# Substitutions in a nanobody against a Ruminococcus leucine-rich repeat protein

A tryptophan, large and aromatic, lay in a strand at the very end of the target sequence, near several isoleucines and a stretch of loop. The target was a leucine-rich repeat domain-containing protein from Ruminococcus bicirculans, possibly a single domain of it, and the binder was a 125-residue nanobody.

Target sequence: MNSIFIYKKINGEVIITGLQEGVAETAIEIPETIENMPVVEIGPKAFEFSTITDIKIGINIRKIEKEAFAHCRKLNSVTWNCKCNAIPDKCFYRCTELKKFDFTAIKRVGQYAFGESGLQEVYIPQNIEMIGDGAFNICSELHSVTWN

Starting nanobody: QVQLVETGGGLVQTGGSLRLSCKASGRTFIILAMGWFRQAPGKERDFVAKILWYDGSTTYADSVKGRFTISRDNASNMVYLLMNNLKPEDTAVYYCAAQVLERQPGGDFLRKEYWGQGTQVTVSS

Co-folded model of the target and the binder:
Amino acid sequence: MNSIFIYKKINGEVIITGLQEGVAETAIEIPETIENMPVVEIGPKAFEFSTITDIKIGINIRKIEKEAFAHCRKLNSVTWNCKCNAIPDKCFYRCTELKKFDFTAIKRVGQYAFGESGLQEVYIPQNIEMIGDGAFNICSELHSVTWN
Amino acid sequence: QVQLVETGGGLVQTGGSLRLSCKASGRTFIILAMGWFRQAPGKERDFVAKILWYDGSTTYADSVKGRFTISRDNASNMVYLLMNNLKPEDTAVYYCAAQVLERQPGGDFLRKEYWGQGTQVTVSS
């Protein structure tokens, strides 16, 4: 067994579809390659309901699918190292421990992308082109922000 | 549906000062950036200054650096341009511009760009 990930191999590229059962690690890094093939996509619901606390998105990722991290109730740290500029629908839906997110690389935020999440403050950069309906559906927590 | 209303233009002597103001108003929008452009007769519209809403960082055209200051008031959706040491070359119509996220039917916010009608600044010799 050479990987903690469940994945597909398509045309010399890798799509992550989940974590193997029994994975003890909660701080997860999506690698640049698996089996010497680039890891380019995180599939629909790939980490849905995972107990992960930290995720680092691999540099070769160009697409993240809907609900990829939905219901990751312990997720509190996301490192967005990829050139993907879109957060898909419900990507972090109900990530109740996710207090902040760096939007500097993001152009589009999907519907309900952070719905019912723990976000406390949001800084919206100039590059944002679209924010989907309900993307920050817990605005009351944003309103009670401890802004410096 | 966002409206930009400019004030503060007028006639001033070389070396003088003016302060332009612009208020953004309308339904359900989030300002991303505001700025000023200018257009002299027979010329293209030129960038003057911009301020980013989230952190207040500023950018200026080289021709106005050190003389002009852009600032903002987040609470009132106002942007200001303080113009010091004015020169005849600064004579132009000055336009306020805003980049916003505007709520659409269906709830999505989309990026839109709005312009004011312009205010004349005339710098006499």

Structures and effects on binding were all predicted by computer, not measured. Numbering runs sequentially along each chain, not by an antibody scheme.

## 1. D108→N

In the starting design, CDR3 residue D108 hydrogen-bonded to target Q111 and the backbone of target D133. The asparagine mutant scored below the start. It could not be placed reliably, so perhaps those bonds depended on the charged carboxylate.

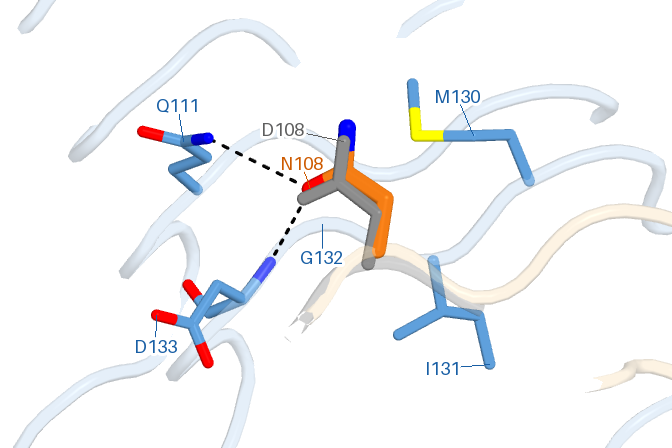
Binder D108→N near target Q111 and D133, with the old side chain gray, the new one orange and target residues blue. Each close-up shows one of several predicted models, with close polar atoms joined by dashes; the text goes by what most predictions agree on, which may be fewer bonds.

## 2. F109→L

F109, in CDR3, made a backbone-to-backbone hydrogen bond with target I131. Leucine left predicted binding about the same and was not kept. It preserved the bond and packed against I131, suggesting that the main chain mattered more here than the ring.

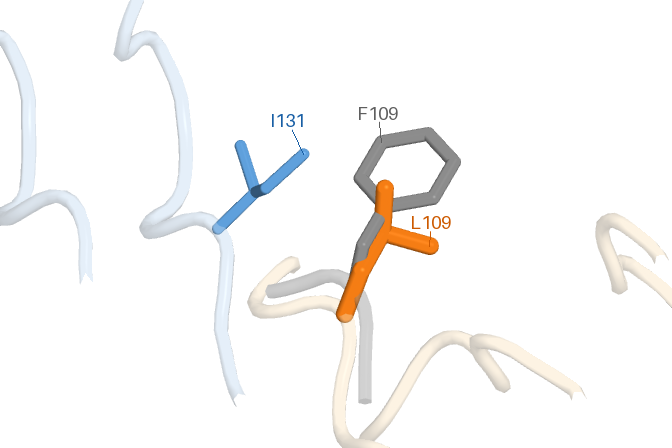
Binder F109→L beside target I131.

## 3. Q99→V

Q99, also in CDR3, hydrogen-bonded to target Q126. This mutant scored level with the start, which remained the best design so far. Valine made no lasting contact, but binder L32 reached target I128 and binder R111 bonded to that residue's backbone, possibly offsetting the loss.

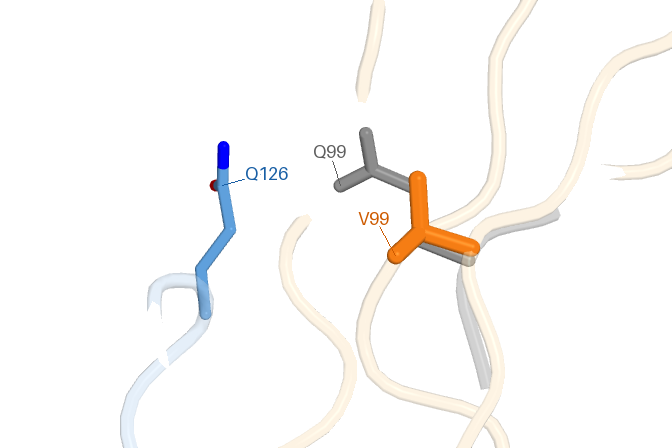
Binder Q99→V beside target Q126.

## 4. R111→L

CDR3 residue R111 hydrogen-bonded to the backbone of target Q126, and both packed against target E129 and paired backbones with it. With leucine, the nanobody was predicted to bind worse. No dependable pose emerged, plausibly because a hydrocarbon side chain cannot donate hydrogen bonds.

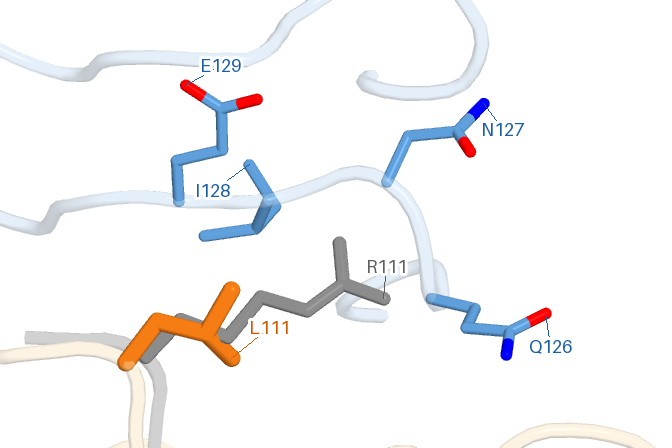
Binder R111→L, laid onto the earlier pose, near target Q126 and E129.

## 5. L101→Y

L101 of CDR3 rested against target I128 and I131. The tyrosine mutant scored below the start, and its position on the target was uncertain. Either the larger ring or its polar hydroxyl might have suited this hydrophobic patch poorly.

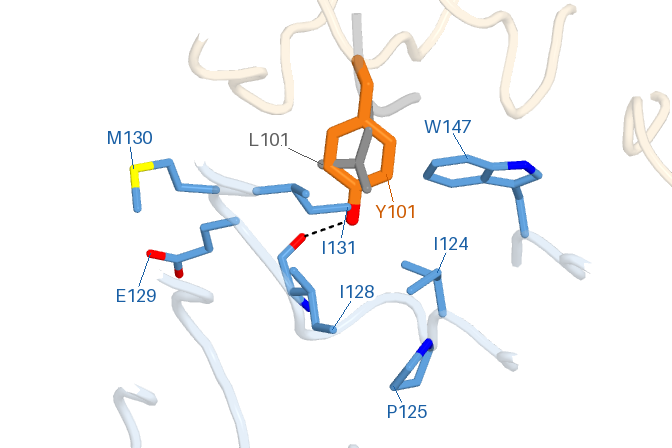
Binder L101→Y among target I124, I128, I131 and W147.

## 6. L110→D

L110 of CDR3 lay against target M130. Aspartate worsened predicted binding and left no convincing complex. A charged group is costly to strip of water, and methionine probably offered little in return.

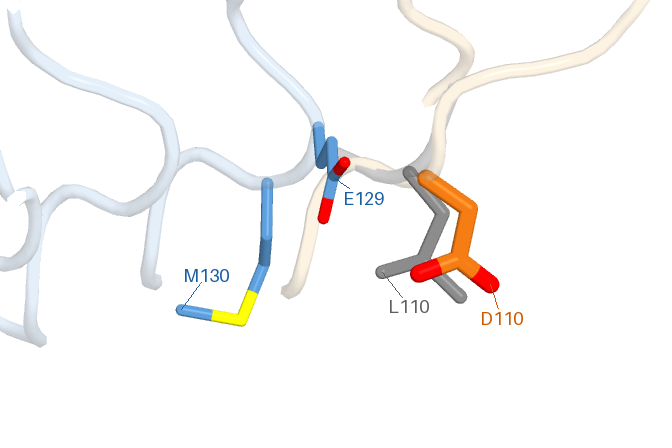
Binder L110→D, superimposed on the earlier pose, beside target E129 and M130.

## 7. L52→N

In CDR2, L52 leaned on target Q126. Its asparagine mutant was predicted to bind worse than the start. Without a reliable pose the reason was unclear, though the loss of nonpolar surface may have contributed.

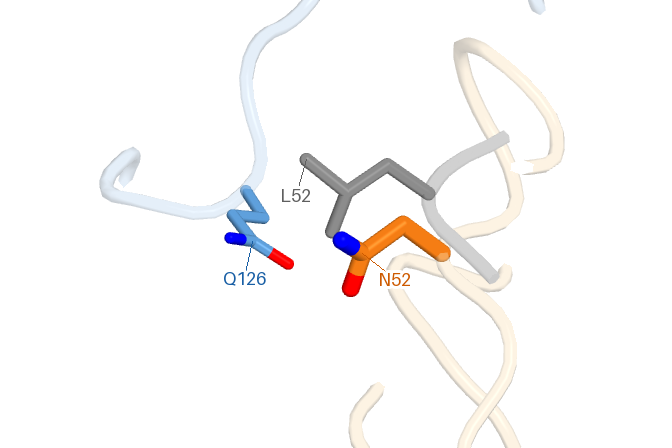
Binder L52→N beside target Q126.

## 8. D55→N/Q99→R/R103→L

D55 of CDR2 had no persistent contact; in CDR3, Q99 bonded to target Q126 and R103 grazed target D133. The mutant scored below the start and had no well-defined pose. Removing a positive charge near D133 or crowding Q126 could have hurt, but the substitutions could not be judged separately.

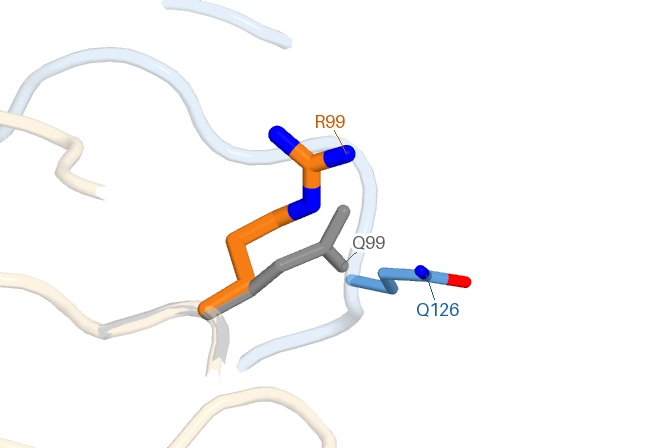
Binder Q99→R, laid onto the earlier pose, beside target Q126.

## 9. L101→F

Phenylalanine replaced the CDR3 leucine that touched target I128 and I131. The mutant scored above the start and became the best design so far.

F101 kept those contacts and added target I124 and W147. The pose shifted: binder L32 met target W147 and N148, binder Y54 traded target P125 for T146, and binder L52 and Q99 lost their packing and hydrogen bond to target Q126. The ring probably covered the hydrophobic patch more fully. Since phenylalanine fitted, tyrosine's earlier difficulty seemed to lie in its hydroxyl.

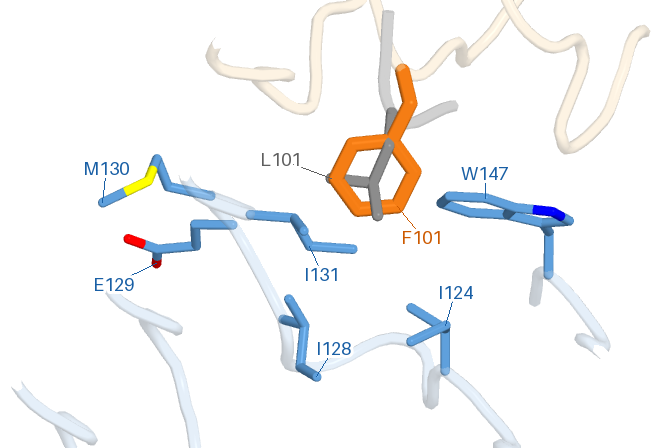
Binder L101→F among target I124, I128, I131 and W147.

## 10. L52→I/D108→Q/F109→W

L52 of CDR2 now only brushed target N148. In CDR3, D108 bonded to target Q111 and the D133 backbone while lying against M130 and G132, and F109 paired backbones with target I131. The combination was predicted to bind better than the best design so far, and all three substitutions were carried forward.

I52 lightly touched target Q126 and N148, Q108 kept the packing but lost the hydrogen bonds, and W109 retained the backbone bond. These contacts did not explain the gain, and no single substitution could be credited.

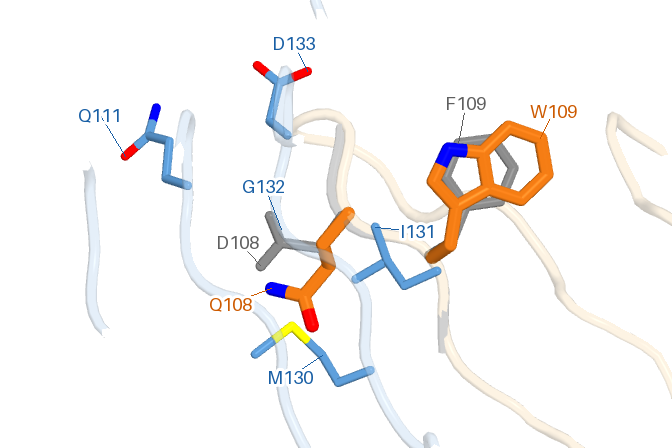
Binder D108→Q/F109→W near target Q111, M130, I131, G132 and D133.

## 11. L32→H/I52→T/W109→L

L32 of CDR1 sat against target W147 and N148, I52 of CDR2 skimmed target Q126 and N148, and W109 of CDR3 held the backbone bond to target I131. This mutant scored far below the best design so far and could not be positioned with confidence. Leucine had been tolerated at binder position 109, which cast some suspicion on the two polar substitutions, although that was in an earlier design.

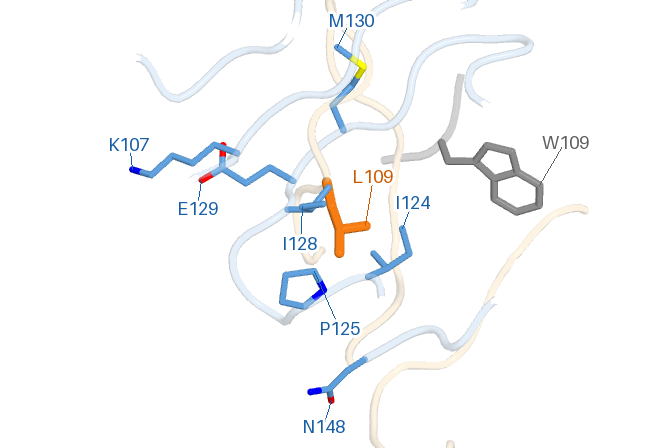
Binder W109→L, overlaid on the earlier pose, with target I124, I128, M130 and N148.

## 12. L32→T

Here CDR1 residue L32, which contacted target W147 and N148, changed alone. The threonine mutant was predicted to bind far better and became the best design so far. T32 kept the same partners, and binder W109 now packed against target W147 too. The smaller side chain may have let the two tryptophans come together.

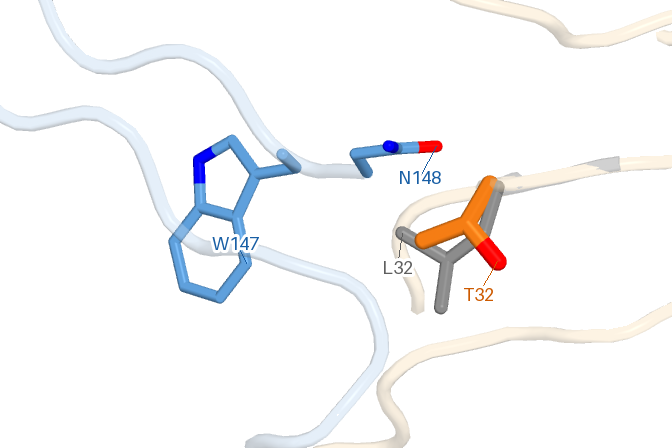
Binder L32→T beside target W147 and N148.

## 13. F101→Y/W109→F/L110→V

Within CDR3, F101 covered target I124, I128, I131 and W147; W109 engaged target I131 and W147; and L110 touched target M130. Predicted binding became far worse, with no trustworthy pose. Tyrosine at position 101 had already scored poorly alone, making its hydroxyl a suspect, but the two smaller side chains might also have loosened the packing.

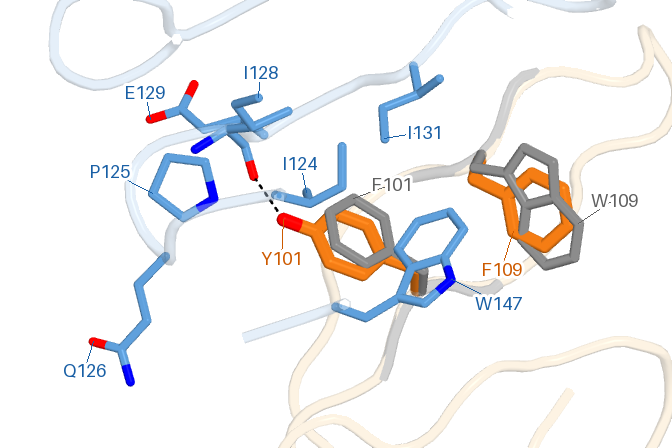
Binder F101→Y/W109→F near target I124, I128, I131 and W147.

## 14. F101→V

Valine replaced the CDR3 ring that spanned target I124, I128, I131 and W147. The mutant scored far below the best design so far. Its binding mode was unresolved, and valine was probably too short to reach across the patch.

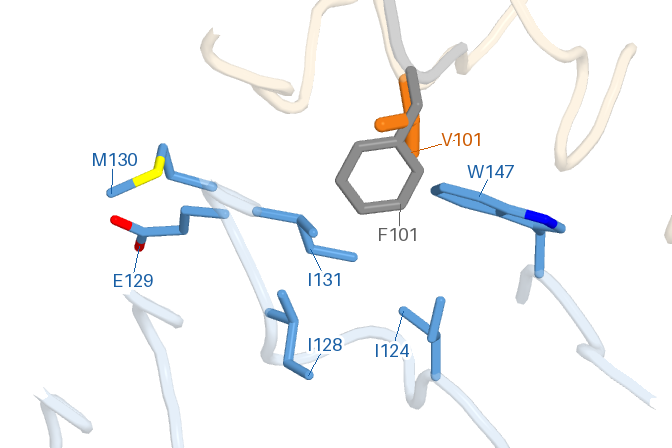
Binder F101→V, laid onto the earlier pose, among target I124, I128, I131 and W147.

## 15. R111→K

By now, R111 of CDR3 hydrogen-bonded to the backbones of target P125, Q126, I128 and N148, packed against Q126 and E129, and paired backbones with E129. With lysine, the design was predicted to bind far worse.

K111 kept only the bond to target Q126 and the contacts with E129. Positive charge alone was apparently insufficient: arginine's flat guanidinium group can reach more widely spaced carbonyls than lysine's single amine can.

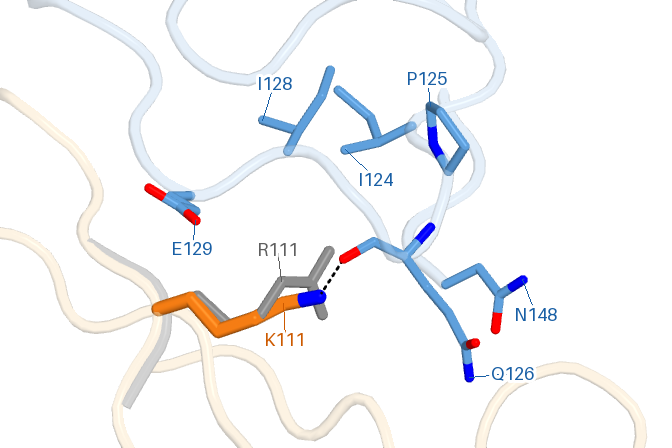
Binder R111→K near target P125, Q126, I128, E129 and N148.

## 16. R111→Y

Tyrosine took the place of the same arginine, with its network of bonds to the target backbone. This mutant scored far below the best design so far and yielded no credible complex. As with leucine and lysine, the likely cause was the missing guanidinium group.

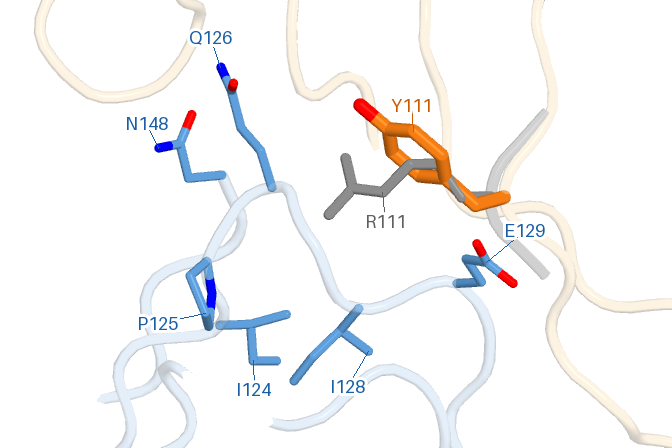
Binder R111→Y, superimposed on the earlier pose, near target P125, Q126, I128 and N148.

## 17. F101→L/R103→L/G107→R

In CDR3, F101 occupied the hydrophobic patch, R103 now formed a salt bridge with target D133, and G107 just reached that aspartate. Together the substitutions made predicted binding far worse, and the pose was uncertain. Reduced packing, removal of the salt bridge or the loss of glycine's flexibility could each have contributed.

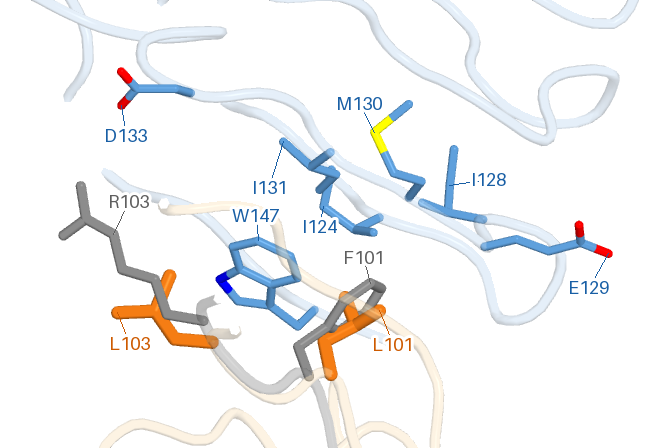
Binder F101→L/R103→L near target I124, I128, I131, D133 and W147.

## 18. Y54→F

Y54 of CDR2 rested on target Y123, T146 and N148. The phenylalanine mutant scored about the same as the best design so far and was not adopted. F54 kept target T146 and N148 but lost Y123, suggesting that neither that contact nor the hydroxyl added much.

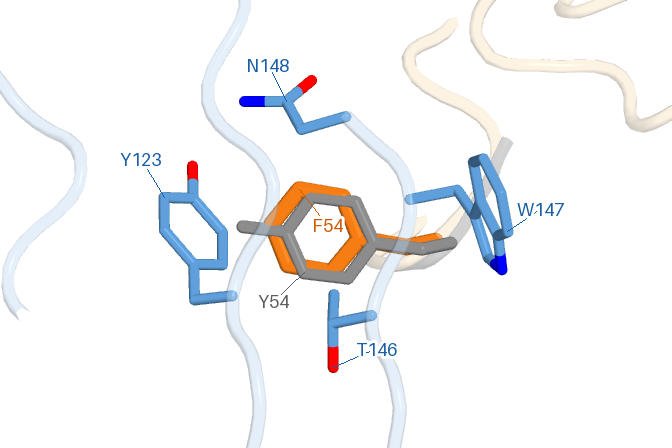
Binder Y54→F near target Y123, T146 and N148.

## The final design and what the target wants

The best design overall was mutant 12, which carried L32→T/L52→I/L101→F/D108→Q/F109→W. It scored far above the start, and its interface was predicted with confidence.

Final nanobody: QVQLVETGGGLVQTGGSLRLSCKASGRTFIITAMGWFRQAPGKERDFVAKIIWYDGSTTYADSVKGRFTISRDNASNMVYLLMNNLKPEDTAVYYCAAQVFERQPGGQWLRKEYWGQGTQVTVSS

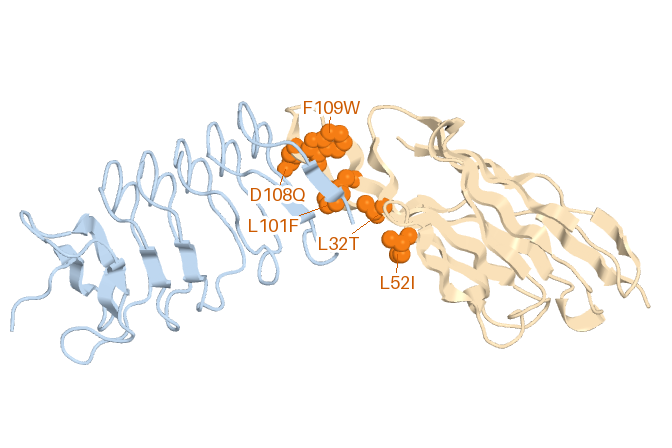
The final complex, with the target pale blue, the binder pale orange and side chains that differ from the start as orange spheres.

The predictions favored an interface carried mainly by CDR3. Binder position 101 did best with phenylalanine, a nonpolar ring lying across target I124, I128, I131 and W147. Binder position 111 did best with arginine, hydrogen-bonded to the target's backbone. In CDR1, threonine at position 32 was strongly preferred to leucine beside target W147 and N148.

Around these, the favored design placed hydrophobic L110 on target M130, Q108 against target M130 and G132, and R103 opposite target D133. Binder W109 paired backbones with target I131 and packed against W147. The individual contributions of binder I52, R103, Q108 and W109 were not isolated. Position 54 accepted either tyrosine or phenylalanine, and position 99 tolerated valine in the starting design.

The predictions disfavored tyrosine or valine at binder position 101; leucine, lysine or tyrosine at 111; and, in the starting design, aspartate at 110 or asparagine at 52 or 108.